Interviewer: A tyrosine on one strand of this target, an NAD(P)-binding oxidoreductase from Actinomycetes, lies against our 63-residue minibinder.

The target is: MILAIRSMDAAKEAGVDRYVMVSYLRARAGHGVATDDPFYPYIESKKAADEHLRGSGLDYTILAPDVLSLDEPTGRIDRVIVPADRTTVPRADVAAVAAAVLTDPTTIGRTIGFRAGGTPIAEAIHG

The starting binder is: RWVLDIIKALVARLKPILESSTKNSRVYFLPEDPPTRLRLITEQDEETGMGVLIITLEKVPPN

Co-folded model of the target and the binder:
Amino acid sequence: MILAIRSMDAAKEAGVDRYVMVSYLRARAGHGVATDDPFYPYIESKKAADEHLRGSGLDYTILAPDVLSLDEPTGRIDRVIVPADRTTVPRADVAAVAAAVLTDPTTIGRTIGFRAGGTPIAEAIHG
Amino acid sequence: RWVLDIIKALVARLKPILESSTKNSRVYFLPEDPPTRLRLITEQDEETGMGVLIITLEKVPPN
Repeated sequence: MILAIRSMDAAKEAGVDRYVMVSYLRARAGHGVATDDPFYPYIESKKAADEHLRGSGLDYTILAPDVLSLDEPTGRIDRVIVPADRTTVPRADVAAVAAAVLTDPTTIGRTIGFRAGGTPIAEAIHG
Repeated sequence: RWVLDIIKALVARLKPILESSTKNSRVYFLPEDPPTRLRLITEQDEETGMGVLIITLEKVPPN
């Protein structure tokens, strides 16, 4: 996560117009991780990176897909927080979501957790 | 690995022109008006194996 913070600083200096971060949904949730868990520092560093991004002034979106699958893309997702059972999303649909947020300014400043679902991507991400 | 799969699919959708590549980054040109630079930056935590893909757009000044 240290490299992500450095890339945010470099993006600010370069005058980047749009910044999208893709990371695994459940790695971001962090719920249930005890302070003595060996992954606790990792979860805390992700929280710090998210806070840095929110304070950066960048036009950013955070994409958090659930488990990536090799299934054929459907063009349809559901937005989720963290479902109890693991869900999947085709990797090509993650790419489609990324392409869609790059051109939709209503997604600026949002964290979008998602998995395969029934809503067209452009509709599901739009705010 | 999932990062590379997503990069492949994103490139197939956007059809950008590769400008440069390093181990952890790829820089592409999108022939828009104004022209746009697409950067794909990867990071993977070696302890957890969890990865991050960072995607940026910036306008290329006409200079």

How do they meet?

Designer: The binder's fourth strand pairs with the target strand carrying that tyrosine, Y19, while its first helix rests on the target's R91 to A99. All structures and binding outcomes here are predictions from modeling, not measurements.

Interviewer: Take D5Y/D45E/L57G. Binder D5 forms a salt bridge with target R91, D45 touches Y42, and L57 touches R18 and L102.

Designer: It underperforms badly in silico, with no reliable pose. Losing the bridge and putting flexible glycine in a strand could both hurt.

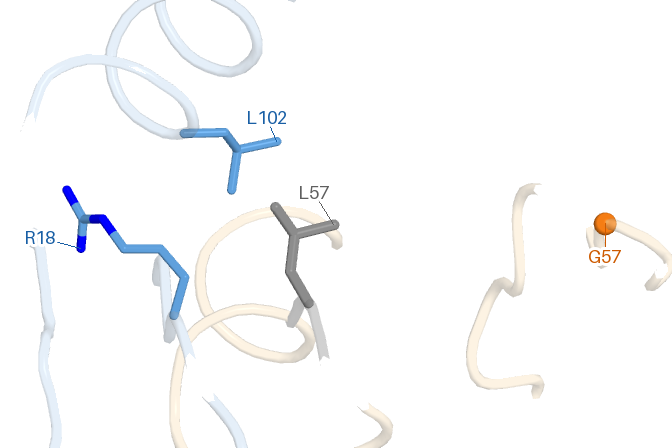
L57G on the earlier pose beside target R18 and L102, with the old side chain gray, the new orange and the target blue. In every panel, a dashed line is a polar contact in that particular model; a bond that most other predictions lack is treated as absent in the text.

Interviewer: And D5M/L14Q/I54H? Besides D5's bridge, L14 grazes target A99, and I54 rests on A4 and Y19.

Designer: Predicted binding is weaker. H54 hydrogen-bonds to target Y19, but Q14 loses contact and uncharged M5 cannot keep the bridge, which may outweigh that gain.

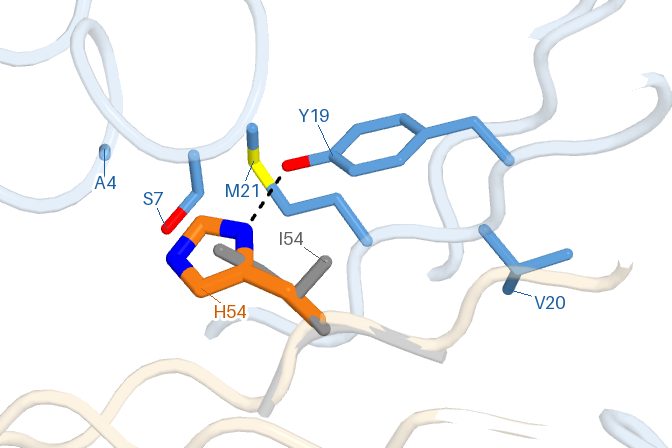
I54H near target A4, Y19 and M21.

Interviewer: What about T42S/M50E/V52I? T42 has no steady partner, M50 touches target A27 and Y42, and V52 touches M21.

Designer: This outperforms the start in silico and becomes the working design. E50 keeps target Y42, while S42 and I52 make only glancing contacts. The gain may be indirect: binder I41 now reaches L3, I54 reaches M21, and G51's backbone bonds to K46.

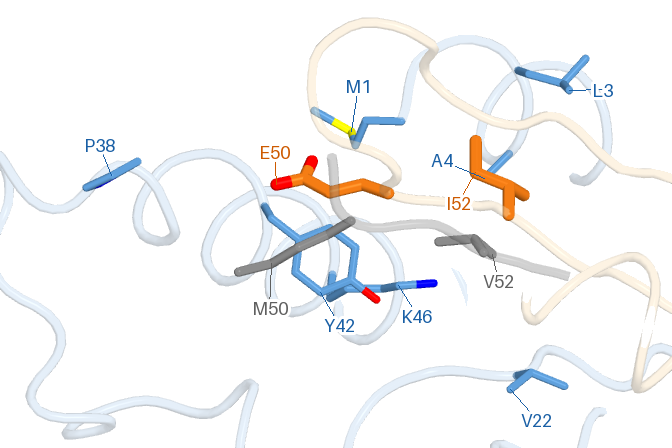
V52I and M50E near target L3, Y42 and K46.

Interviewer: Next, E43L/I52G. E43 sits on target L3, and I52 brushes M1, L3, A4 and K46.

Designer: It is predicted to bind more weakly than the working design. L43 adds target A4, but binder I41 loses L3 and G51 loses its K46 bond. Glycine may loosen the strand.

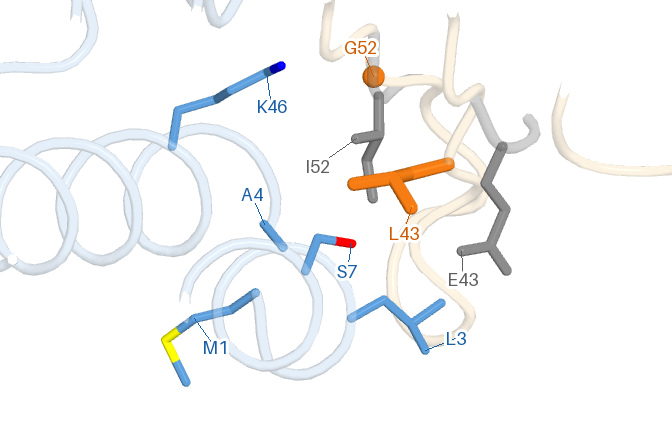
E43L and I52G near target L3, A4 and K46.

Interviewer: I41S/I54F/L57M? I41 touches target L3, I54 covers A4, Y19 and M21, and L57 meets R18 and L102.

Designer: That underperforms in silico. M57 keeps its contacts and F54 adds target S7, but S41 lets go of L3, and binder K59 loses its salt bridge to D17. Those losses may dominate.

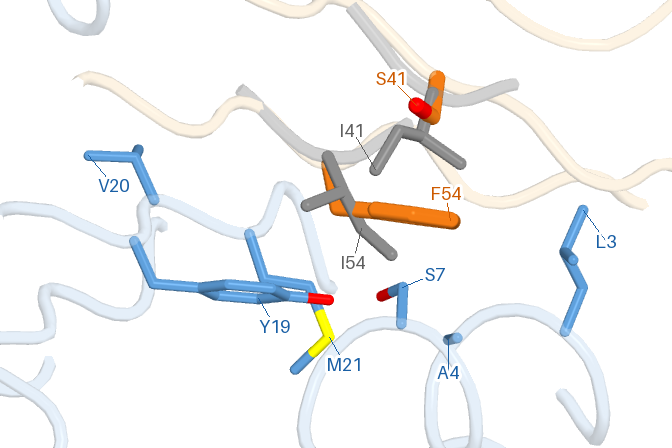
I54F and I41S near target L3, S7 and Y19.

Interviewer: L57Y/E58R replaces that same leucine and a glutamate skimming target V16 and D17.

Designer: Predicted binding is about the same, so neither change is kept. Y57 adds target T103 and R58 bonds to A14's backbone, perhaps offset by losing binder K59's salt bridge.

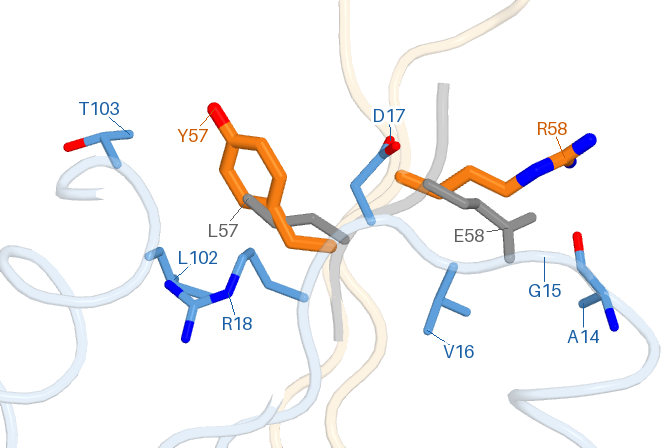
L57Y and E58R near target A14, V16, L102 and T103.

Interviewer: And L57S/K59N? Both old residues bond through their backbones to target D17, alongside leucine's packing and lysine's bridge.

Designer: It comes out level in silico, and the working design stays. The packing and bridge disappear while the backbone bonds survive, suggesting that strand pairing matters more here than side chains.

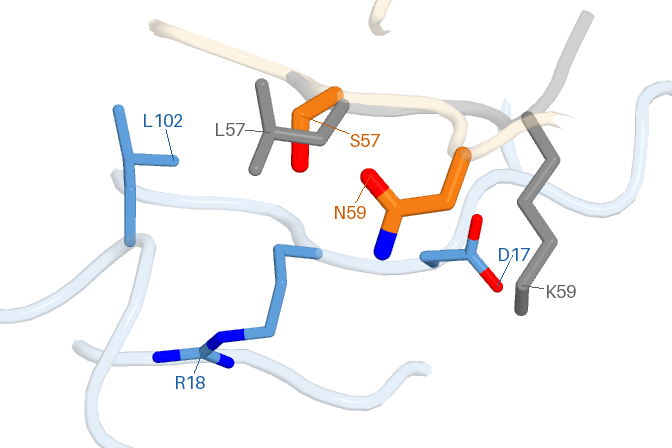
L57S and K59N beside target D17, R18 and L102.

Interviewer: How does D5Q/R13M fare? D5 pairs with target R91, and R13 lies on A96.

Designer: Predicted binding is far weaker. Neither replacement holds a steady contact, the pose shifts, and binder W2 leaves target V22, L68 and R91. The original pair probably helps position the helix.

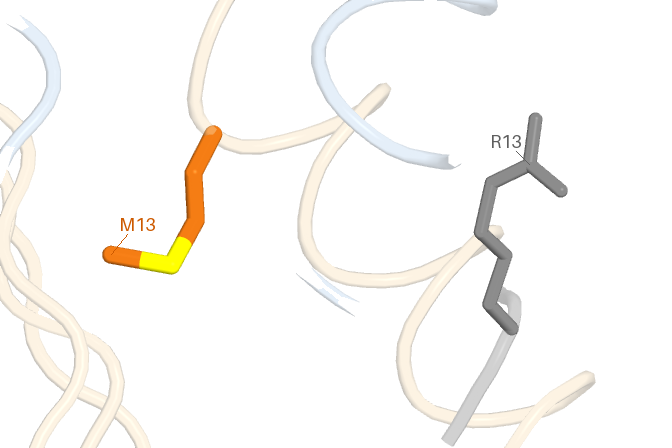
R13M, with the old binder laid onto the new pose and no target residue close enough to draw.

Interviewer: Consider R1D/I55K. R1 grazes target R91, while I55 touches L102 and pairs with V20's backbone.

Designer: It is predicted to bind much more weakly. D1 has no steady contact. K55 keeps the backbone bond but loses target L102, and binder L53 unpairs from V22. A charge likely suits this nonpolar patch poorly.

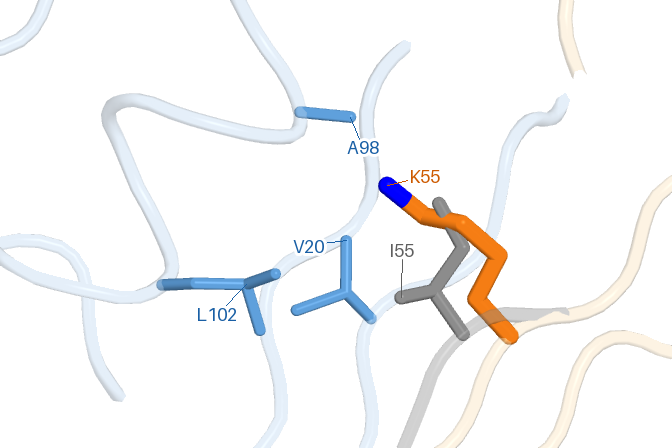
I55K near target V20, A98 and L102.

Interviewer: I6M/I52M/I54N? I6 sits against target R91, V94 and A95, I52 skims L3 and its neighbors, and I54 covers A4, Y19 and M21.

Designer: It underperforms in silico. M6 trades target R91 for V22, M52 settles on L3 and A4, and N54 bonds to Y19 but loses A4. As with histidine, a hydrogen bond may not make up for the nonpolar isoleucine.

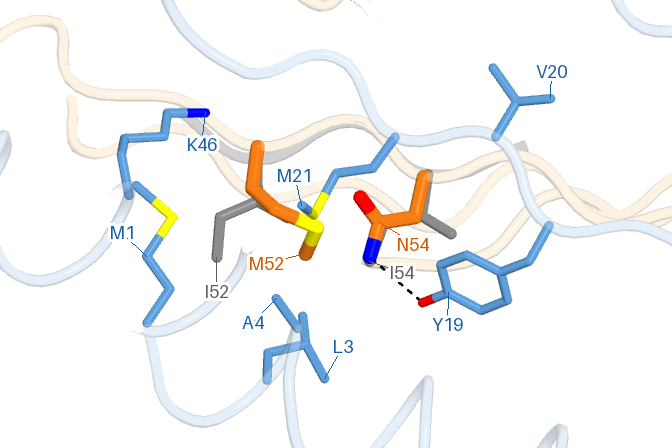
I54N and I52M near target L3, A4, Y19 and M21.

Interviewer: What of L10H/E50Q/L53P? L10 lies on target A95 and A99, E50 on Y42, and L53 pairs with V22.

Designer: Much weaker binding is predicted. H10 adds target A96, Q50 only brushes Y42, and P53 keeps V22, but the pose moves and binder D5's bridge breaks. Polar histidine among alanines and proline in a strand are both plausible causes.

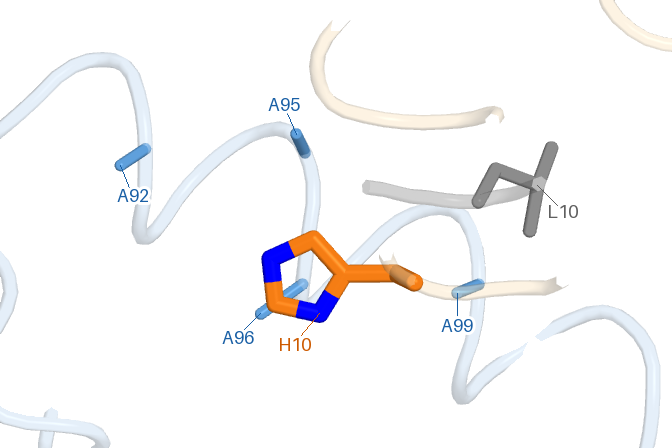
L10H near target A95, A96 and A99, with the old binder laid onto the new pose.

Interviewer: Then L4D/E43K. Binder L4 has no steady target contact, and E43 touches L3.

Designer: It is predicted to bind more tightly and becomes the working design. D4 still has no partner and K43 still touches target L3, so the contacts don't explain the gain.

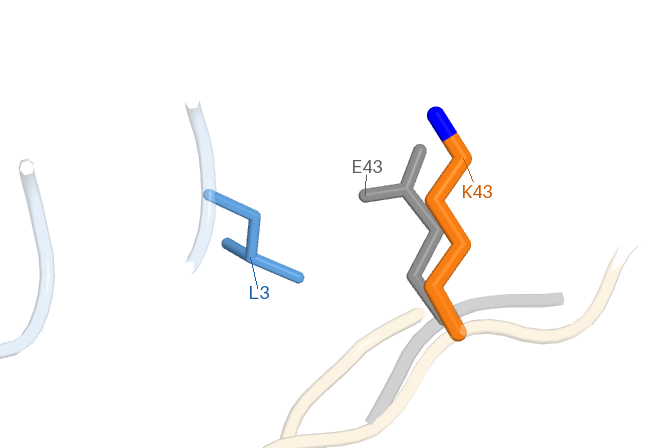
E43K beside target L3.

Interviewer: L53M/I54L? L53 rests on target V22, and I54 on A4, Y19 and M21.

Designer: Predicted binding is weaker. Both replacements keep those partners, though binder R13 loses target A99 and E58 loses V16. Shape may matter, since isoleucine's branching favors strands more than leucine's.

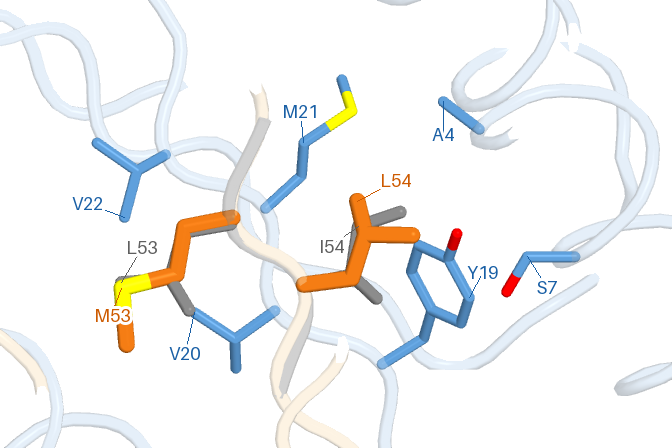
I54L and L53M near target Y19, M21 and V22.

Interviewer: How about R1G/T36H/E58Q? R1 grazes target R91, T36 has no steady partner, and E58 touches V16.

Designer: It outperforms in silico, and all three changes enter the working design. G1 and H36 alter little directly. Q58 hydrogen-bonds to the backbone of target A14 and G15, and binder G51 gains a bond to Y42. Glutamine's amide can donate bonds that glutamate cannot, which may help, though its effect isn't isolated.

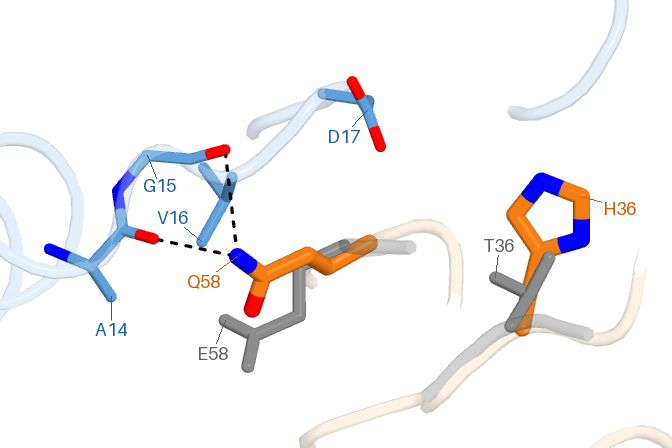
E58Q and T36H, with target A14, G15, V16 and D17.

Interviewer: P16A/E50I/T56E? P16 makes no steady contact, E50 touches target Y42, and T56 lies on V16 and Y19.

Designer: It is predicted to bind more weakly. All three keep the same contacts, but binder G51 loses its Y42 bond. A charge beside target V16 and Y19 may also cost something.

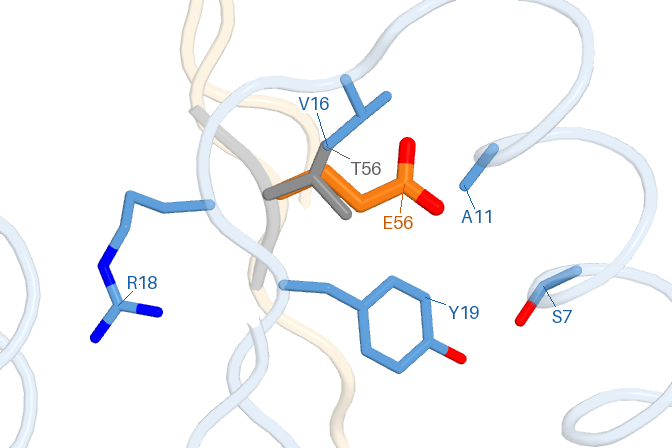
T56E near target V16, R18 and Y19.

Interviewer: And I41H/E50M/T56F? I41 touches target L3 and S7, E50 touches Y42, and T56 touches V16 and Y19.

Designer: It underperforms by a wide margin in silico, and no dependable pose emerges. The rings may crowd the interface, but there are no contacts to confirm that.

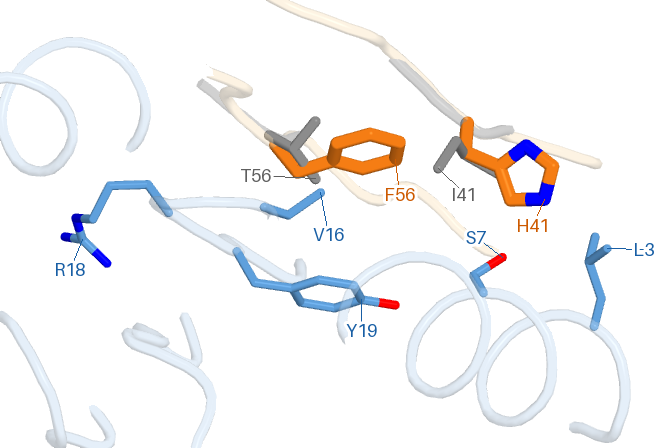
T56F and I41H near target L3, S7, V16 and Y19.

Interviewer: Take W2F/I54T/Q58M. W2 spans target V22, L68 and R91, I54 covers A4, Y19 and M21, and Q58 bonds to A14 and G15.

Designer: Predicted binding is weaker. F2 loses target V22, T54 keeps only Y19, and M58 gives up the hydrogen bonds. Reduced packing and lost bonds could each contribute.

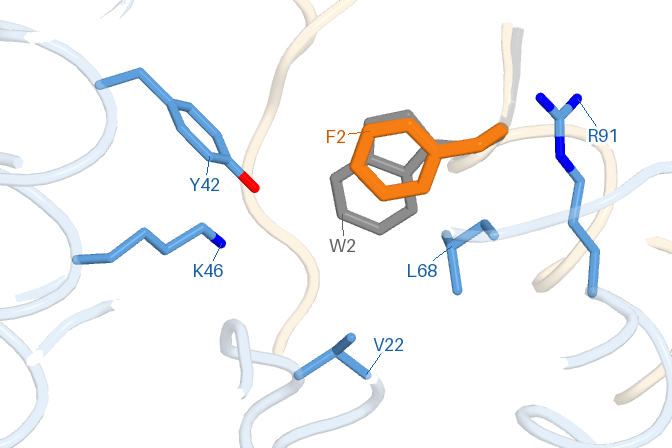
W2F near target V22, L68 and R91.

Interviewer: Which design comes out best overall?

Designer: The one carrying R1G/L4D/T36H/T42S/E43K/M50E/V52I/E58Q. It is predicted to bind far more tightly than the start, with a confidently modeled interface.

Its sequence is: GWVDDIIKALVARLKPILESSTKNSRVYFLPEDPPHRLRLISKQDEETGEGILIITLQKVPPN

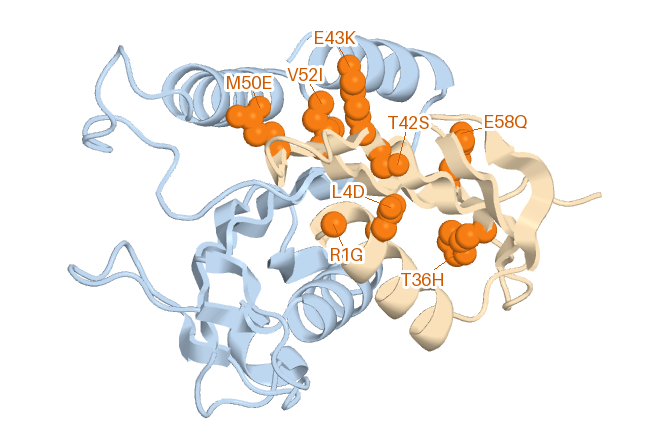
The final complex, with the target pale blue, the binder pale orange and side chains that differ from the start as orange spheres.

Interviewer: So what does this target want from a binder?

Designer: The predictions favor a strand whose L53, I55, L57 and K59 pair through the backbone with the target between D17 and V22. They favor nonpolar I54 on target A4, Y19 and M21, I55 on L102, and I41 on L3, with small T56 against V16 and Y19. Binder E50 rests on target Y42, and Q58 offers hydrogen bonds to A14 and G15, while the side chains at 57 and 59 seem more forgiving.

On the helix, they favor bulky W2 against target V22 and L68, acidic D5 opposite R91, nonpolar I6 and L10 around A95, and long R13 over A96. They disfavor losing D5's charge, introducing glycine or proline into the pairing strand, and putting polar groups on the nonpolar patches. Because changes always come in groups, each single-position preference remains an inference.